The starting design was a 123-residue nanobody (VHH) that sat against the helices and loops of a BON domain-containing protein from Pseudomonadota. All structures and binding effects described here were computed, not measured.

Target sequence: MVHDGDASNTGINKRDRDDNTLTPMDQMNNPADLKITQEIRQALMKDEFSMDAKNIKVITRNGAVTLRGPVKTAAERESISALVKAMPGIKSIDNQLQVK

Starting nanobody sequence: QLQLVESGGGLVQAGGSLRLSCTASGFTLSMGWFRQGPGKEREFVASITLAIGKINYADSVKGRFTISRDNAKNTLYLQMNSLKSEDTAVYYCAARPTPSSRTVSSDEYFDYWGKGTRVTVSS

Modelled complex:
């Protein structure tokens, strides 16, 4: 029997409990999804995007892309969505990006 | 399939002004203006990125030309002031929908080109 009271003191271990939140590790099980994520990350590293965009979270599962984190402008949020939509293999986009 | 349509060219006296427009039919990440004068190679004039608004100008036009973009209308502008006879050229709108490692002042950076609008500066 595991005593969960002690676990409530250490938020550090919540990531190890396999919640339903998509993570980068979920992408390692599908090479097509990994390629999509890598291509998005490579595109966001270019000078057309802000430093904030380079650090957003990108999760791809079965062609469904989730985007989270801050971006500099509304135009940047729209540009990232348009970029992702144009990639081969994209089924859907959940754009959770927030303009700073 | 992205289409670029320039307008606003014409005949103008030296010292005068013109404003060029270019409407894009779809998404662009970067847009720019190039020009080709009589007997010359096409040269970079100015560029702007959509996402963060980064602007570059050729040295020959700095302080006289202003590039801007209306994101809602998907339209690029070039305000040309203090025009000189050497500004006489066909002006081309250019666009790229995707990021690149190439220099934004290179014509190899841009994938799509308009047909051009003629500007003639008379002395």
């Amino acid at each position: 029997m595991v005593h969960d009271g002690d676990a409530s003191n250490t938020g550090i271990n919540k990531r190890d409990r396999d919640d339903n939140t998509l993570t980068p590790m979920d992408q390692m099980n599908n090479p097509a999804d990994l390629k999509i994520t890598q291509e998005i990350r490579q595109a966001l590293m270019k000078d057309e995007f802000s430093m904030d965009a380079k650090n957003i979270k990108v999760i791809t599962r079965n062609g469904a892309v989730t985007l989270r984190g801050p971006v500099k402008t509304a135009a940047e949020r729209e540009s990232i969505s348009a970029l992702v939509k144009a990639m081969p293999g994209i089924k859907s986009i959940d754009n959770q990006l927030q303009v700073k | 399939q992205l289409q670029l349509v320039e307008s606003g060219g014409g005949l103008v006296q030296a010292g005068g002004s013109l404003r060029l427009s270019c409407t894009a039919s779809g998404f662009t990440l970067s847009m720019g203006w190039f020009r080709q004068g009589p007997g010359k190679e096409r040269e970079f004039v100015a560029s702007i990125t959509l996402a963060i608004g980064k602007i570059n100008y050729a040295d020959s036009v700095k302080g006289r030309f202003t590039i801007s973009r209306d994101n809602a209308k998907n339209t690029l502008y070039l305000q040309m002031n203090s025009l000189k006879s050497e500004d006489t050229a066909v002006y081309y709108c250019a666009a790229r929908p995707t990021p690149s490692s190439r220099t934004v002042s290179s014509d190899e950076y841009f994938d799509y080109w308009g047909k051009g609008t003629r500007v003639t500066v008379s002395s």

Residues were numbered sequentially along each chain, without an antibody numbering scheme. Nanobody Leu29 and Ile52 lay against target loop residues Glu48 and Phe49, with Ile52 also reaching target Ser50. Nanobody Pro99 nestled among target Ala43, Lys46, Phe49 and Leu83, and nanobody Phe27 rested on a target helix at Ser79 and Ala82. Nanobody Ala51 touched target Phe49 and Glu76 and made a backbone hydrogen bond to target Thr73. Target Glu48 was hydrogen-bonded to the nanobody at Tyr109 and at the backbone of Ser100. Each design below was made from the best nanobody so far, the current lead, and compared with it.

Design 1, with tyrosine in place of both Phe27 and Leu29, scored far below the starting design. Phe27 had covered target Ser79 and Ala82, and Leu29 target Glu48 and Phe49, but the variant could not be placed reliably. Either site may have lacked room for a larger, hydroxyl-bearing side chain.

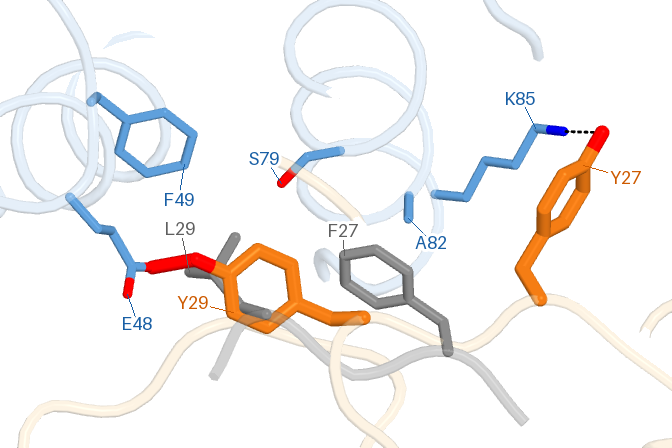
Tyrosine in place of Phe27 and Leu29, with old side chains in gray, new ones in orange and target Glu48, Phe49, Ser79, Ala82 and Lys85 in blue. In every panel, a dashed line is a polar contact in that particular model; only those that persist from model to model count as bonds in the text.

Design 2 put tryptophan in place of Leu50 and arginine in place of Tyr109, and was predicted to bind much more weakly. Leu50 had only grazed target Ala75 and Ser79, while Tyr109 had hydrogen-bonded to target Glu48. Although arginine can pair with glutamate, no dependable binding mode emerged.

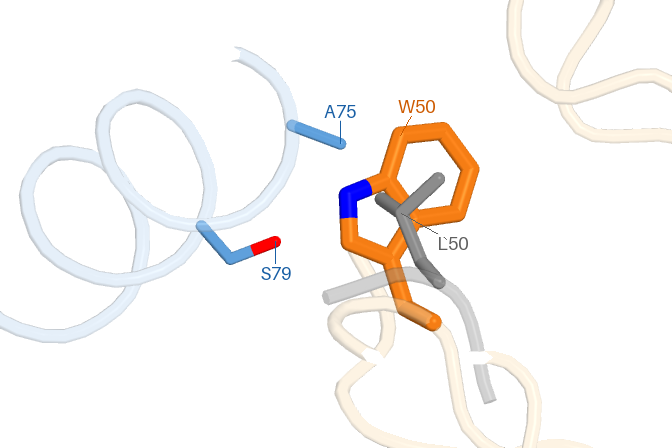
Tryptophan in place of Leu50, beside target Ala75 and Ser79.

Serine in place of Thr103, in design 3, was predicted to be helpful. Neither residue made lasting contact with the target, so the contacts did not explain the benefit of removing a methyl group. This design became the current lead, and Ser103 was carried forward.

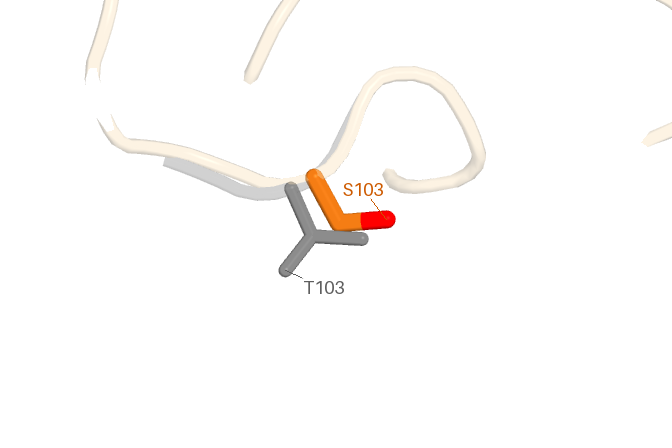
Serine in place of Thr103, with no target residue near enough to be drawn.

Design 4 had leucine in place of Ala51 and scored far below the current lead. Alanine had fitted against target Phe49 and Glu76, with a backbone hydrogen bond to target Thr73. The variant's position was uncertain, suggesting that so close an approach left little space beyond a methyl group.

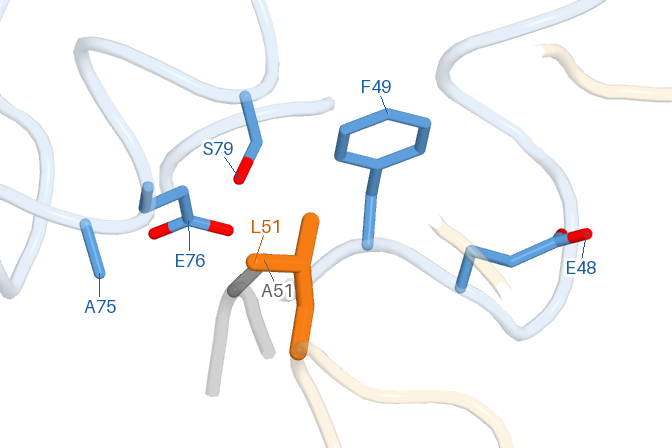
Leucine in place of Ala51, near target Phe49, Glu76 and Ser79.

With leucine in place of both Ile52 and Pro99, design 5 was predicted to bind far more weakly. Ile52 had lined target Glu48, Phe49 and Ser50, and Pro99 had met target Ala43, Lys46, Phe49 and Leu83. No trustworthy complex was obtained, and the altered branching at one site could not be separated from the loss of proline's rigid ring at the other.

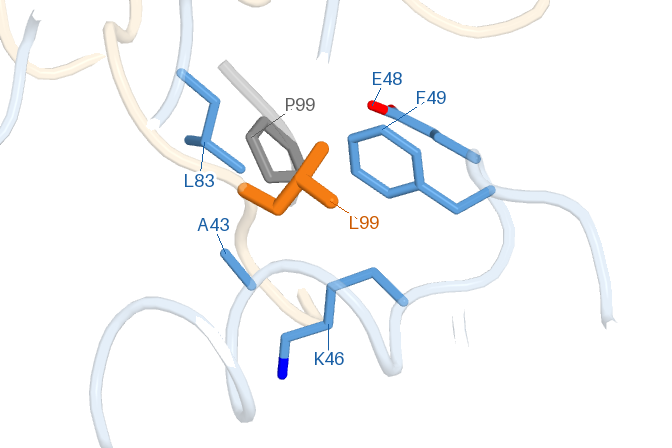
Leucine in place of Pro99, among target Ala43, Lys46, Phe49 and Leu83.

Design 6 combined phenylalanine in place of Leu50 with tyrosine in place of Ser100, a pair predicted to be very harmful. In the current lead, Leu50 leaned on target Ala75 and the Ser100 backbone bonded to target Glu48. The variant found no clear seat, perhaps because an aromatic ring crowded one of these sites.

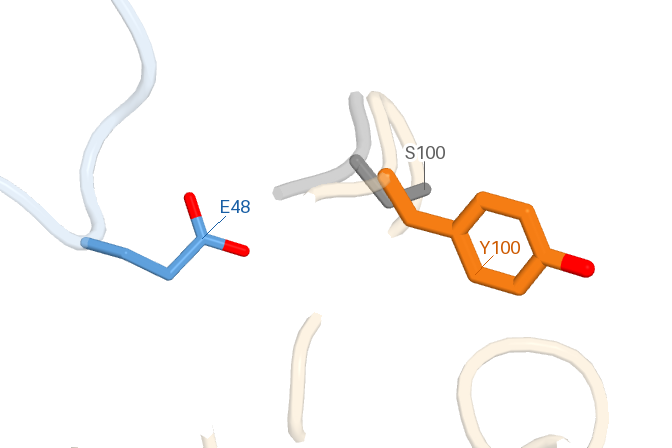
Tyrosine in place of Ser100, overlaid on the earlier design's pose beside target Glu48.

Threonine in place of Ser100 left design 7 scoring far below the current lead. Threonine retains a hydroxyl and could in principle make the same backbone hydrogen bond to target Glu48, yet the complex was poorly defined. Its branch next to the backbone may have disfavored the loop shape that presented this bond.

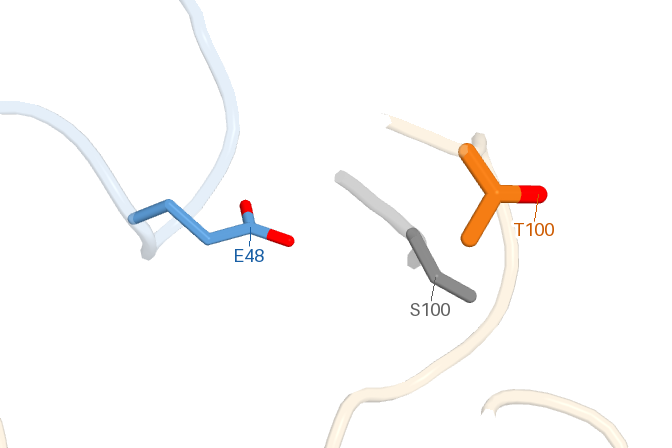
Threonine in place of Ser100, next to target Glu48.

Design 8, carrying histidine in place of Leu50 and glutamate in place of Pro99, was predicted to bind much more weakly. Both original residues had offered nonpolar surface, Leu50 to target Ala75 and Pro99 to the patch around target Phe49 and Leu83. No reliable arrangement was found, and the cost of burying a carboxylate in that patch was one plausible cause.

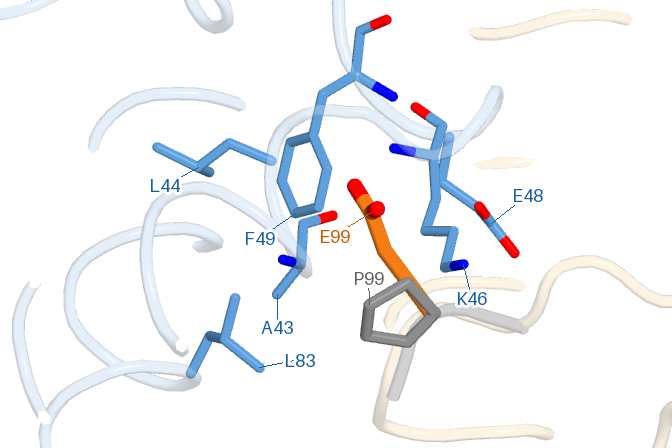
Glutamate in place of Pro99, superimposed on the earlier pose with target Ala43, Lys46, Phe49 and Leu83.

In design 9, leucine in place of Phe27 and phenylalanine in place of Ile52 were together predicted to be strongly harmful. The substitutions took a flat ring away from target Ser79 and Ala82 and added one where isoleucine had fitted target Glu48, Phe49 and Ser50. Both sites stayed hydrophobic, so the variant's uncertain placement pointed to a mismatch of shape.

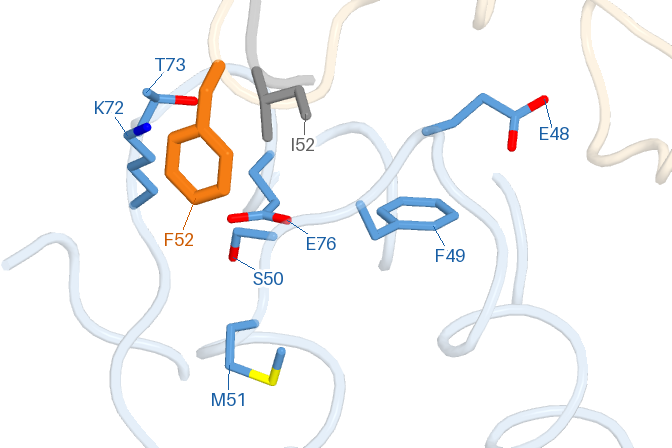
Phenylalanine in place of Ile52, laid onto the earlier pose near target Glu48, Phe49, Ser50 and Lys72.

Design 10 introduced arginine in place of both Thr49 and Ala51 and scored far below the current lead. Thr49 had only brushed target Glu48, whereas Ala51 had sat close against target Phe49 and Glu76. Despite the nearby acidic groups, no convincing interface formed, consistent with limited room at nanobody position 51.

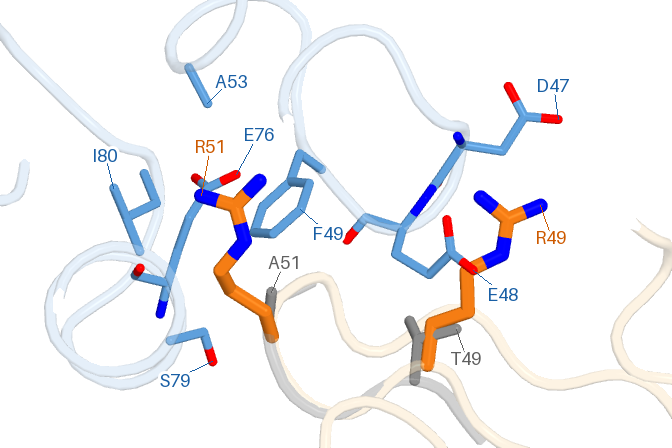
Arginine in place of Thr49 and Ala51, overlaid on the earlier pose with target Asp47, Glu48, Phe49 and Glu76.

Design 11, with tyrosine in place of Phe27 and lysine in place of Ser101, was predicted to bind far more weakly. Phe27 had lain on target Ser79 and Ala82, and Ser101 had hydrogen-bonded to target Lys46. The new contacts could not be assigned, but a buried hydroxyl or repulsion between the lysines could have contributed.

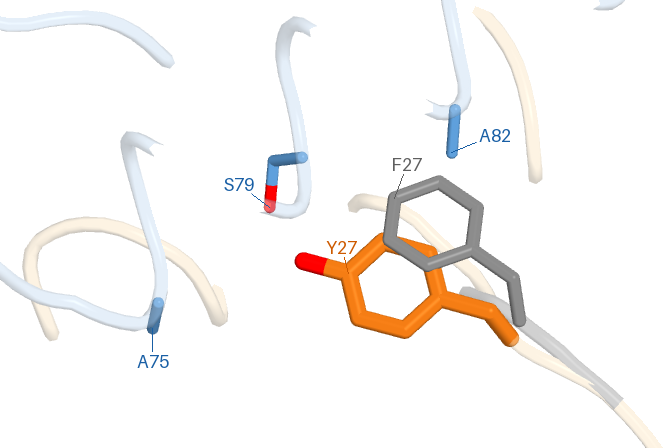
Tyrosine in place of Phe27, superimposed on the earlier pose beside target Ala75, Ser79 and Ala82.

Tyrosine in place of Ile52 and phenylalanine in place of Pro99 gave design 12, which scored far below the current lead. Both original side chains had touched target Phe49 and its neighbors. The nanobody no longer took up a well-defined position, possibly because large rings could not fit where these compact residues had.

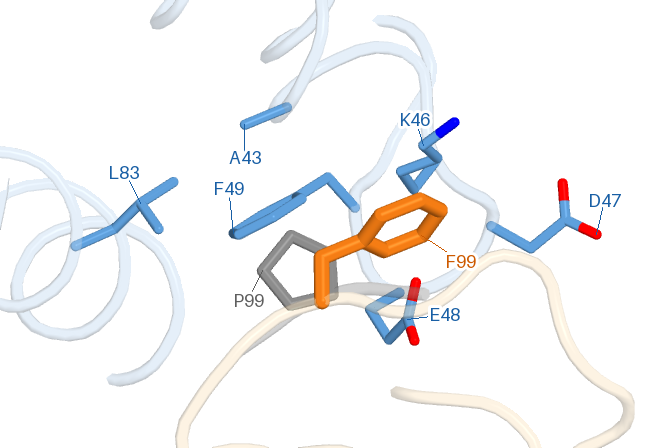
Phenylalanine in place of Pro99, laid onto the earlier pose among target Ala43, Lys46, Phe49 and Leu83.

For design 13, lysine in place of Ala51 together with tryptophan in place of Pro99 was predicted to be very harmful. Alanine had abutted target Phe49 and Glu76, and proline the patch spanning target Ala43 and Leu83. Both substitutions added considerable bulk, which probably explained the absence of a credible complex.

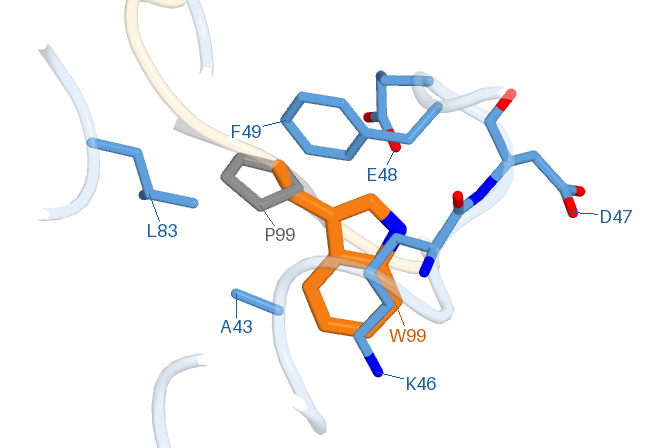
Tryptophan in place of Pro99, overlaid on the earlier pose with target Ala43, Lys46, Phe49 and Leu83.

Design 14 contained glutamine in place of Ser101 and was predicted to bind much more weakly. Serine had hydrogen-bonded to target Lys46, whereas the variant could not be positioned with any certainty. Because glutamine also forms hydrogen bonds, its length or its effect on the nanobody loop seemed the likelier problem.

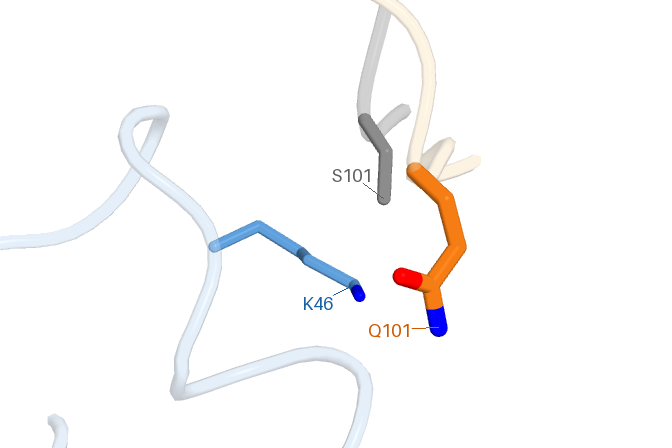
Glutamine in place of Ser101, near target Lys46.

With histidine in place of Leu50 and glutamate in place of Asp107, design 15 scored below the current lead. Histidine kept leucine's contact with target Ala75, and neither acid at position 107 steadily engaged the target. Nanobody Lys54 gained a salt bridge to target Asp47, but the backbone bond from nanobody Ser100 to target Glu48 disappeared, a loss that may have outweighed the gain.

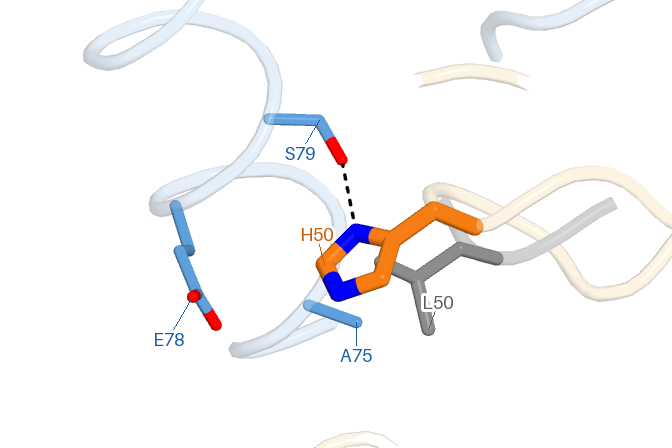
Histidine in place of Leu50, beside target Ala75, Glu78 and Ser79.

Design 16 put threonine in place of Ser105 and asparagine in place of Tyr109, and was predicted to bind more tightly. Position 105 had no persistent target contact before or after, and asparagine gave up tyrosine's hydrogen bond to target Glu48. That glutamate instead took a hydrogen bond from nanobody Ser30 and a salt bridge from nanobody Arg96. Nanobody Ser101 switched its hydrogen bond from target Lys46 to the backbone of target Asp47, while nanobody Leu29 and Pro99 lost their packing against target Glu48 and Phe49, respectively. The new polar network may have more than repaid these losses. Both substitutions passed into the current lead.

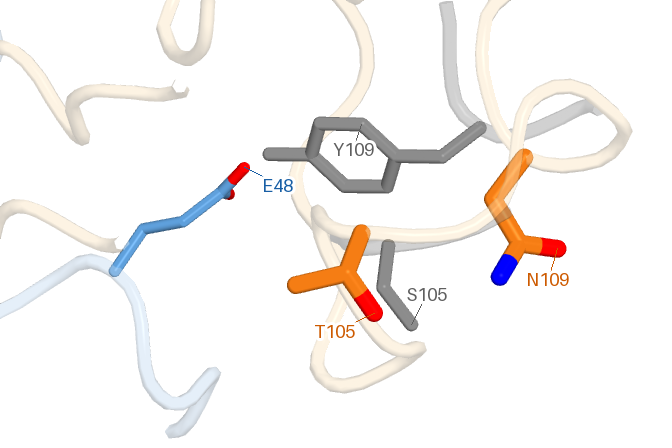
Threonine in place of Ser105 and asparagine in place of Tyr109, with target Glu48.

Histidine in place of Ser30 and tyrosine in place of Ser100, in design 17, were jointly predicted to be highly harmful. Both serines had hydrogen-bonded to target Glu48, Ser100 through its backbone. The variant had no dependable binding mode, and larger rings may have obstructed the approach to this glutamate.

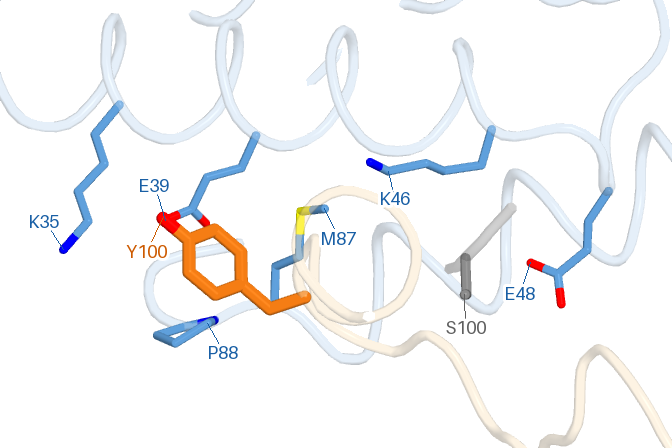
Tyrosine in place of Ser100, superimposed on the earlier pose with target residues including Lys46, Glu48 and Met87.

Design 18 had arginine in place of Val104 and tyrosine in place of Asn109, and scored above the current lead. Neither replaced residue had held a stable target contact, whereas Arg104 formed a salt bridge with target Asp47 and the restored Tyr109 again hydrogen-bonded to target Glu48. Nanobody Leu29 regained its contact with that glutamate, nanobody Ile52 reached target Lys72, and nanobody Lys54 bonded to the backbone of target Asp47. The bonds that nanobody Ser30, Arg96 and Ser101 had gained in design 16 were lost. Arginine's long, positive side chain appeared to suit the acidic target loop, although its contribution was not isolated. This design became the current lead.

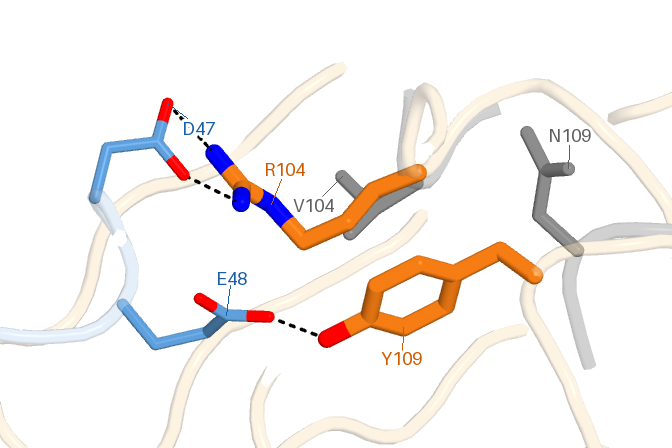
Arginine in place of Val104 and tyrosine in place of Asn109, beside target Asp47 and Glu48.

Design 19, with leucine in place of Ile52 and asparagine in place of Arg104, was predicted to bind far more weakly. Leucine touched target Glu48, Phe49, Ser50 and Lys72, as isoleucine had. The shorter, neutral asparagine lost the salt bridge to target Asp47, and nanobody Thr49 no longer rested against target Glu48. The missing charge pair was the most visible explanation, but a poorer fit of leucine could not be excluded.

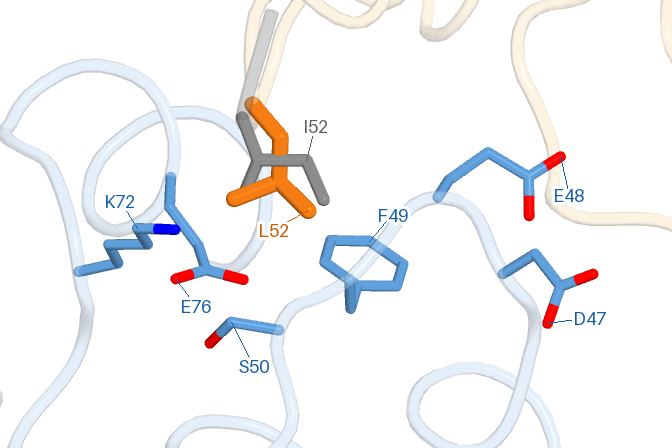
Leucine in place of Ile52, among target Glu48, Phe49, Ser50 and Lys72.

Design 18 was the best of the series. It scored far above the starting design, and its interface was predicted with confidence. With Tyr109 restored, it differed from the start only by serine in place of Thr103, arginine in place of Val104 and threonine in place of Ser105.

Sequence of design 18: QLQLVESGGGLVQAGGSLRLSCTASGFTLSMGWFRQGPGKEREFVASITLAIGKINYADSVKGRFTISRDNAKNTLYLQMNSLKSEDTAVYYCAARPTPSSRSRTSDEYFDYWGKGTRVTVSS

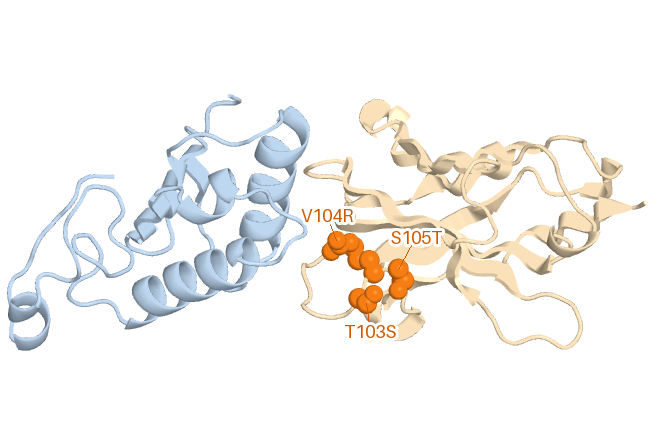
The whole final complex, with the target in pale blue, the nanobody in pale orange and side chains that differ from the start as orange spheres.

Overall, the predictions favored close nonpolar packing around target Phe49 and the neighboring helices. On the nanobody, this meant a very small residue at Ala51, aliphatic side chains at Leu29 and Ile52, the compact ring of Pro99 and the aromatic face of Phe27. Of these, only Ala51 was substituted alone, so the other preferences were inferred from paired substitutions.

The predictions also favored polar partners for the target's acidic loop. Target Asp47 was served by a long, positive side chain at nanobody position 104 and by a hydrogen bond from nanobody Lys54 to its backbone. Target Glu48 was served by the nanobody's Ser100 backbone and Tyr109, although its Ser30 and Arg96 could stand in for the tyrosine. Serine was preferred at nanobody positions 100, 101 and 103. The changes to avoid were extra bulk at nanobody positions 51, 100 and 101 and, less certainly, large or charged replacements for Pro99, aromatic rings at positions 50 and 52, and loss of the positive charge facing target Asp47.